The target is bacterial 7,8-dihydroneopterin aldolase.

Target sequence: MSEKILLSGVRFHGYHGLTRMEREVGGRYSIDLELTYDYSKAIASDRIADTLDYRKVHKIVQEIGREESFQLIEALAGRIVAAIFEQFPVEEIFIRVRKETPVLDGIVESVGVELRRRRQQSST

Starting nanobody, numbered sequentially along the chain: QVQLVESGGGLVQAEGSLRLSCLVSGDTSDVIFMGWYRQAPGKQREFVARIIAAGSTRYADSVRGRFTISKDNSKKTLYLQMGSLQPEDTAVYYCRLADLGDYWGQGTQVTVSS

The predicted pose of the binder on its target:
């Protein structure tokens, strides 16, 4: 299945990092998502009920990213992916997380991680 | 129209326990998540615990291991079991339910004395 729903450049202020300052002051984050989902029914029907409502995905990303706190952006990425699998019947998720205010010596526009996960066989 | 009513707050001594309840009325078929938040005097409201509609939970670091969020769908009630309470847990606790919109309860006061 090649159909995908895309959320690109989802931005929020979040409190993630190894340093206490990063977790207290926060910084800007950007999320890209590719959600593998068969929306062929919505192609024919033009009804929101026949597709995955990306507004709900956006809400989950915003709430986790702004309110939860992780030391590692890998953990943030994994948490978002897990939450989407639990809430929606997607087959596969690609996520890219970028920290746009990295605490590094020198000028770095961002650091990031990406991962791709398929739905596990016995989801509960 | 979704409405949320918290109960179970009160005064408790340090190391004590309380269980907060949040009675939910209205249509909850589109719920994305439910949760508990708290606001201490002079501070901003902060996240305490979240449960996604499918059941997974997440806690703020300051309460992990001491607090447990749960729900009873037949009673339309969200719970927060609070154990090993400390004076810094003193706050007004709010129940929240989110679909594409947001619904908040009126809050219930929890006061932990030393």

Nothing here was measured in an assay: every structure and every effect on binding is a model's prediction.

The first mutant, R58Y in the nanobody's CDR2, was predicted to bind more tightly than the starting design. The arginine had rested against the target's E68 and F70 and made a salt bridge with E68, but it also sat near the target's positively charged R79. Tyrosine gave up the salt bridge and lay against both E68 and R79. A neutral ring probably suited this patch of mixed charge, although hydrogen bonds shifted elsewhere too. This mutant became the template for further mutations.

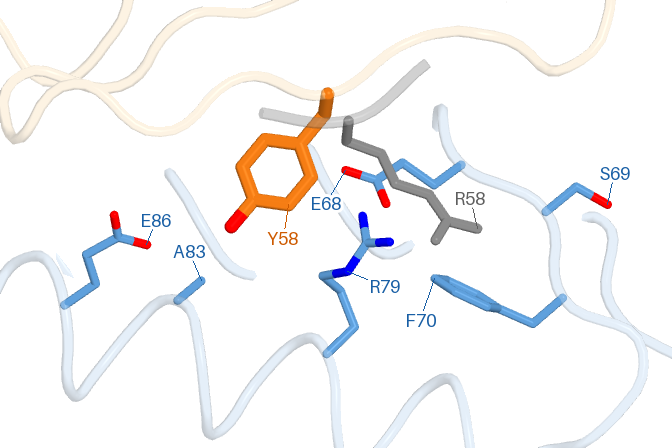
R58Y near target E68, F70 and R79, with the old side chain in gray, the new one in orange and target residues in blue. Here and below, any dashes link polar atoms that lie close in one sampled model; the text goes by what most predictions agree on, which may be fewer bonds.

With S56T, R96E, A98W and L100A together, predicted affinity decreased sharply, and the model could not place the nanobody reliably. In the template, S56 had hydrogen-bonded to the target's E86, while in CDR3, R96 had paired with E63, L100 had leaned on R55 and K56, and A98 had only grazed K59. Reversing the charge beside E63 was one plausible cause, and shrinking the leucine another.

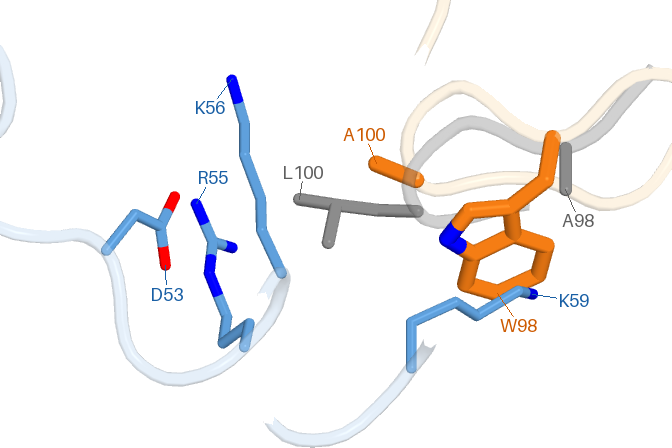
L100A and A98W, overlaid on the template's pose, near target D53, R55, K56 and K59.

The combination of D30A, F33L, Y58W and R96I was predicted to bind much more weakly, with no dependable docking position. It removed the charges that let D30 pair with the target's K56 and R96 with E63. It also changed the rings that met E63 (F33) and E68 and R79 (Y58). No single mutation could be blamed.

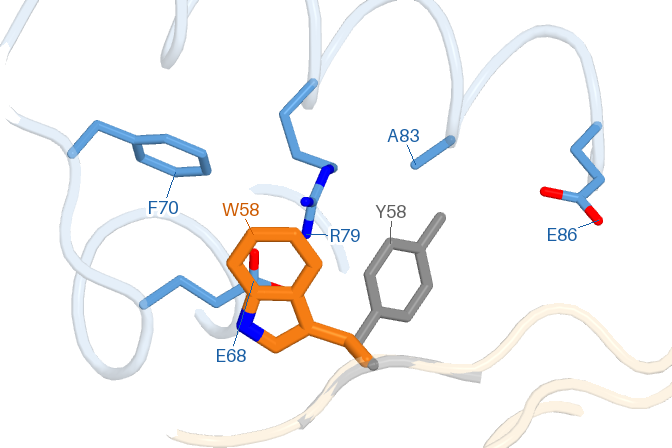
Y58W, overlaid on the template's pose, near target E68, F70 and R79.

L100E alone caused a large decrease in predicted affinity and left the binding geometry uncertain. A glutamate might seem a natural partner for the target's R55 and K56, but long basic side chains also offer nonpolar stems. The leucine had probably made use of those, while its backbone hydrogen-bonded to K59. A carboxylate would be costly to shield from water in such a spot.

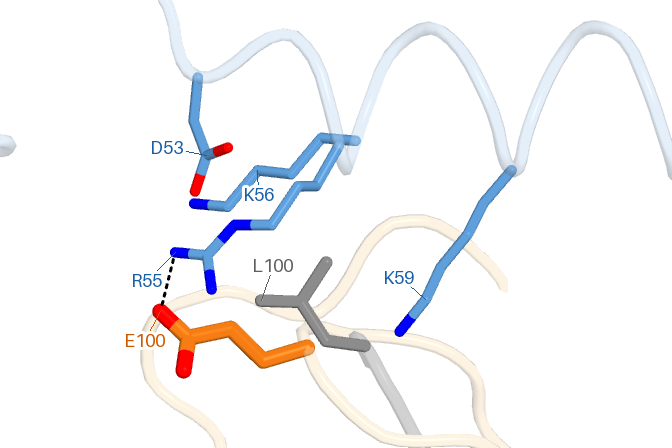
L100E near target D53, R55, K56 and K59.

The next mutant carried R50S, I52V, A53K and R96A, and its predicted binding was far weaker, with no settled arrangement of the two proteins. Gone were R50's salt bridges to the target's E63 and E68 and R96's to E63, which plausibly left that acidic patch without partners. The mutant also shortened I52, which had touched I60 and E86, and put a lysine near Q87, so the cause was not isolated.

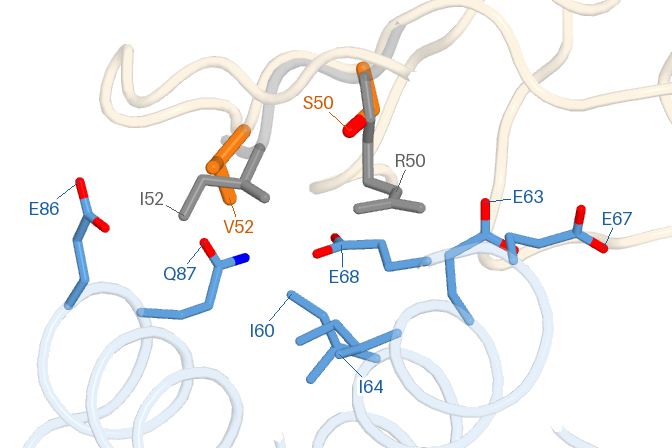
R50S and I52V, overlaid on the template's pose, near target I60, E63, E68 and E86.

Predicted affinity decreased with S56K in CDR2. The serine had hydrogen-bonded to the target's E86, whereas the lysine merely lay against it and formed no salt bridge. The binder's A54 also lost its backbone hydrogen bond to Q87, and Y37 and R50 traded bonds with E63 for bonds with E67. A short, well-placed hydroxyl seemed to serve E86 better than a long, flexible cation.

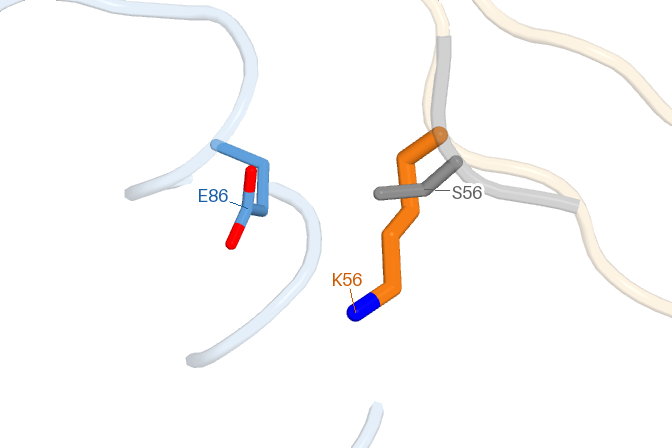
S56K beside target E86.

A mutant combining I32F, F33Y, A98R and G101L was predicted to bind much more weakly, and no trustworthy complex emerged. In CDR1, I32 had nestled among the target's K56, K59 and I60, with F33 against E63. In CDR3, A98 and G101 had both been near K59. Every replacement was larger, so crowding was possible, as was repulsion between the new arginine and K59.

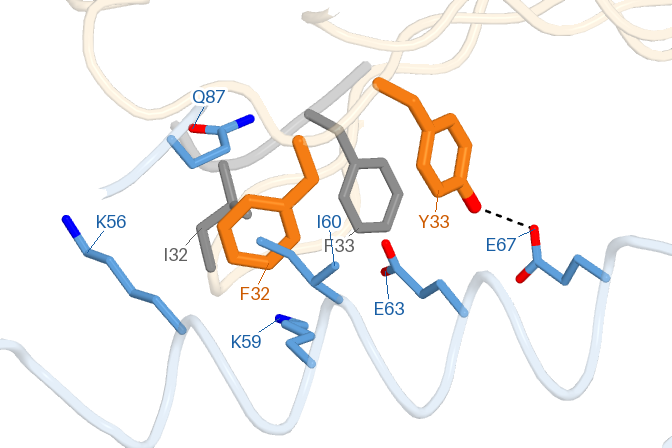
I32F and F33Y near target K56, K59, I60 and E63.

For Y58K, the model predicted a steep decrease in affinity and could not fix the nanobody's position. The mutation removed the ring lying against the target's E68 and R79 and returned a positive charge to R79's neighborhood. Charge was unlikely to be the whole story, since the starting design had docked with arginine here. Tyrosine and arginine both have flat groups to lay against a surface, and lysine may have suffered for lacking one.

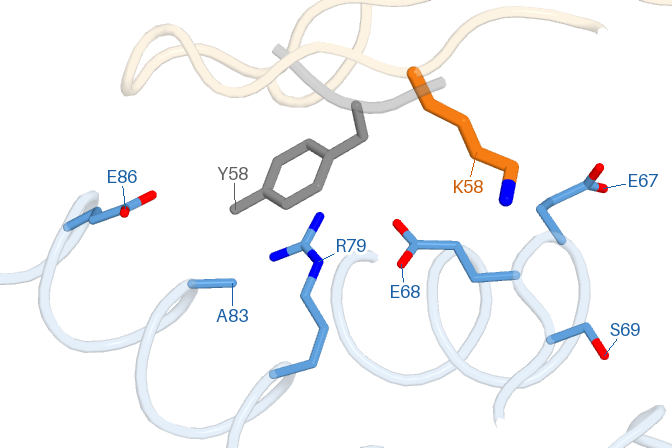
Y58K near target E68, S69 and R79.

V31H, F33W, R96N and L100I together gave far weaker predicted binding and no convincing binding mode. V31 had hardly reached the target's Q87, but the other positions were more engaged: F33 and R96 with E63, and L100 with R55 and K56. Asparagine could not keep R96's salt bridge, and the new shapes at 33 and 100 may have fitted poorly. These effects could not be separated.

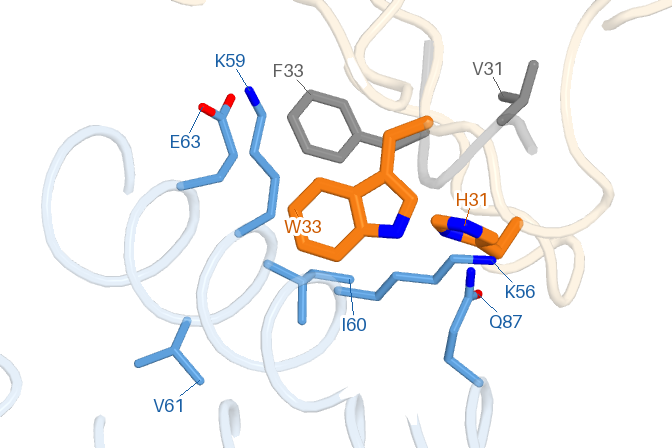
F33W and V31H, overlaid on the template's pose, near target K59, I60, E63 and Q87.

Predicted affinity decreased greatly with F33G, and the modelled complex became unreliable. The phenylalanine had pressed against the target's E63, and glycine left no side chain to cover that surface. The extra backbone freedom may also have loosened CDR1.

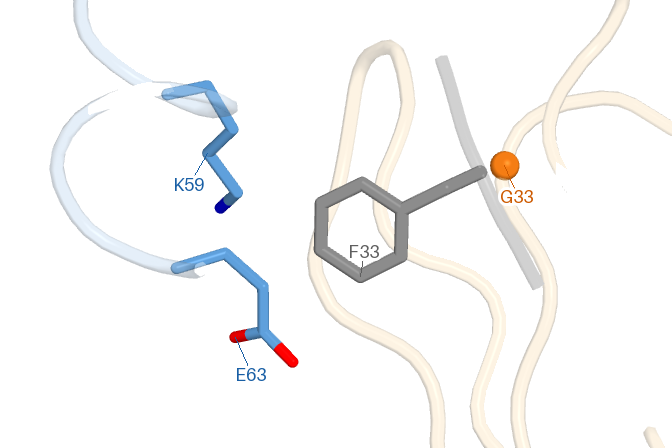
F33G, overlaid on the template's pose, near target K59 and E63.

F33S was likewise predicted to bind much more weakly, without a well-defined placement. Serine could in principle hydrogen-bond to the target's E63, but it offered little of the ring's surface. Flexibility peculiar to glycine therefore seemed less important than the missing phenylalanine.

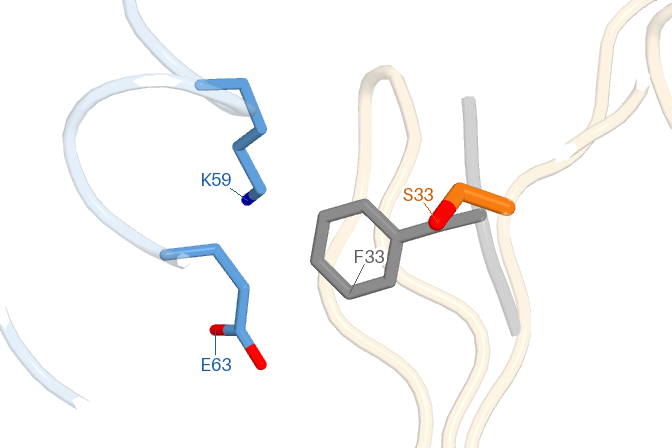
F33S, overlaid on the template's pose, near target K59 and E63.

With F33R, predicted affinity again decreased sharply and the docking was uncertain. Arginine supplied bulk and a charge opposite to the target's E63, yet that glutamate already had the binder's R50 and R96 as partners. Taken with glycine and serine, the result suggested that this position needed a nonpolar ring more than size or polarity.

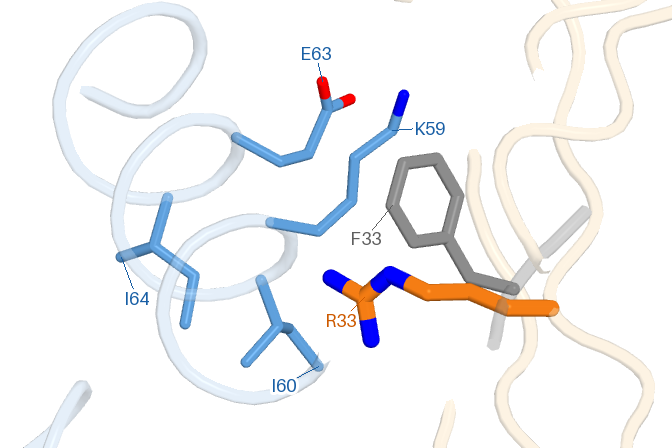
F33R, overlaid on the template's pose, near target K59, I60, E63 and I64.

A53S in CDR2 left predicted affinity essentially unchanged. Both alanine and serine only brushed the target's Q87, and the hydroxyl found no partner on the target. The neighboring I52 lost its contact with E86 at no evident cost. The template still carried only R58Y.

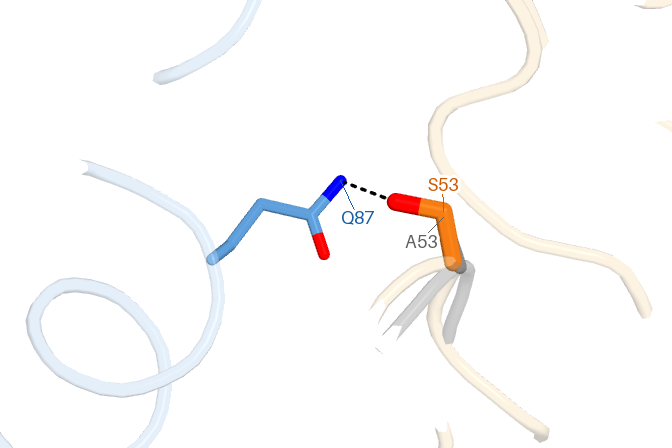
A53S beside target Q87.

The CDR3 mutant G101Y was predicted to bind more tightly. The glycine's backbone had hydrogen-bonded to the target's K59, while the tyrosine made no lasting contact with the target. Elsewhere, F33 gained contact with K59 and the framework's Y37 moved its hydrogen bond from E63 to E67, while I32 lost its bond to Q87. The contacts did not clearly explain the gain, which may have come from a change in loop shape. G101Y joined R58Y in the template.

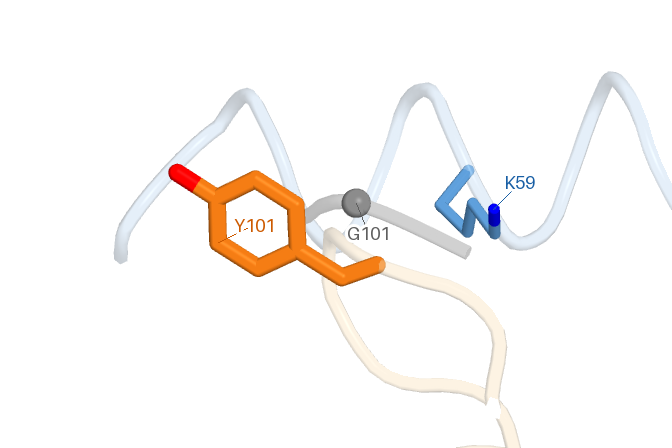
G101Y near target K59.

Predicted affinity increased when D30G, V31I, I52F and A53P were added together. I52 had touched the target's A83, whereas F52 reached I60, A83 and Q87, and P53 settled against Q87, which alanine had only skimmed. I31 stayed peripheral, and G30 gave up the aspartate's salt bridge with K56. Meanwhile I32 regained its backbone bond to Q87 and R96 gained a salt bridge to E67, though R50 lost its own to E63 and F33 drew away from K59 and I60. Fuller coverage of the partly nonpolar patch around I60 and A83 was a plausible explanation, but no mutation was tested alone. All four entered the template.

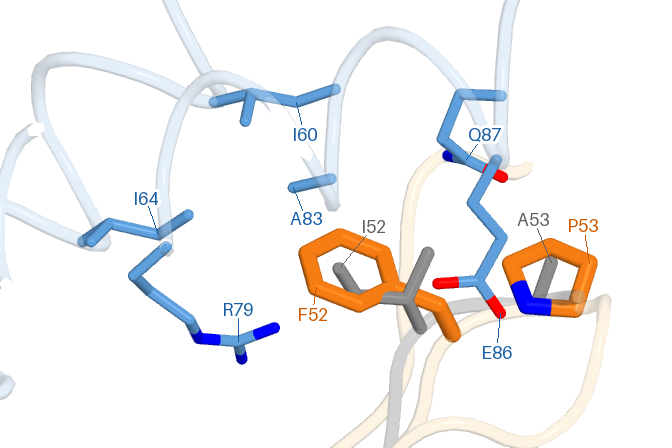
I52F and A53P near target I60, A83 and Q87.

I32Q in CDR1 was predicted to bind far more weakly than this template, and the model found no secure way to dock it. The isoleucine had fitted against the target's I60, K56 and K59, with its backbone bonded to Q87. Glutamine retained that backbone but put a polar amide in a spot probably lined by I60 and the lysine stems. As with L100E, the nearby charges apparently did not make the site welcoming to a polar side chain.

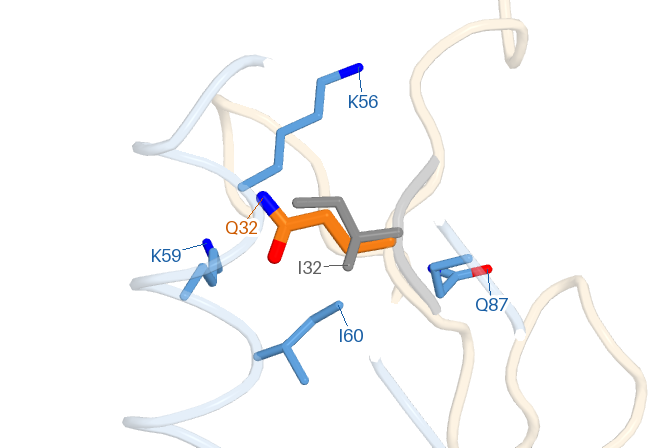
I32Q, overlaid on the template's pose, near target K56, K59, I60 and Q87.

The best design overall carried D30G, V31I, I52F, A53P, R58Y and G101Y. It was predicted to bind much more tightly than the starting nanobody, and its interface was modelled with confidence.

Final sequence: QVQLVESGGGLVQAEGSLRLSCLVSGDTSGIIFMGWYRQAPGKQREFVARIFPAGSTYYADSVRGRFTISKDNSKKTLYLQMGSLQPEDTAVYYCRLADLYDYWGQGTQVTVSS

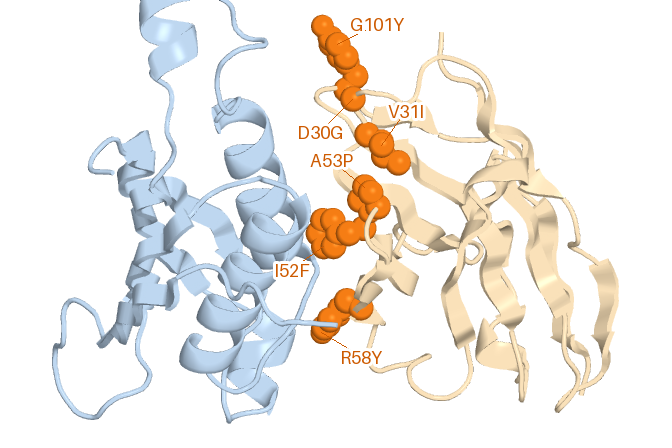
The whole final complex, with the target in pale blue, the nanobody in pale orange and side chains that differ from the start as orange spheres.

The predictions favored nonpolar side chains against this target's largely charged helices: the binder's I32 among K56, K59 and I60, F33 against E63, and L100 along R55 and K56. They also favored a neutral ring at 58, where tyrosine ended up against E68 and F70 and hydrogen-bonded to the backbone of S69, and a small hydroxyl at 56 for E86. F52 and P53 covered the patch formed by I60, A83 and Q87, though their support came from a combined mutant. Tyrosine at 101 helped for reasons that remained unclear.

Charge pairing accompanied this packing. The binder's R50 and R96 served the acidic E63, E67 and E68, with framework Y37 and F47 also meeting E67, while D102 paired with K59. Every mutant that replaced either arginine had much weaker predicted binding, though always alongside other mutations. The predictions argued against a polar side chain at 32, a glutamate at 100, a small or charged residue at 33, and a lysine at 56 or 58. Here, adding a charge to match a nearby target residue was not favored when it displaced good packing or an existing hydrogen bond.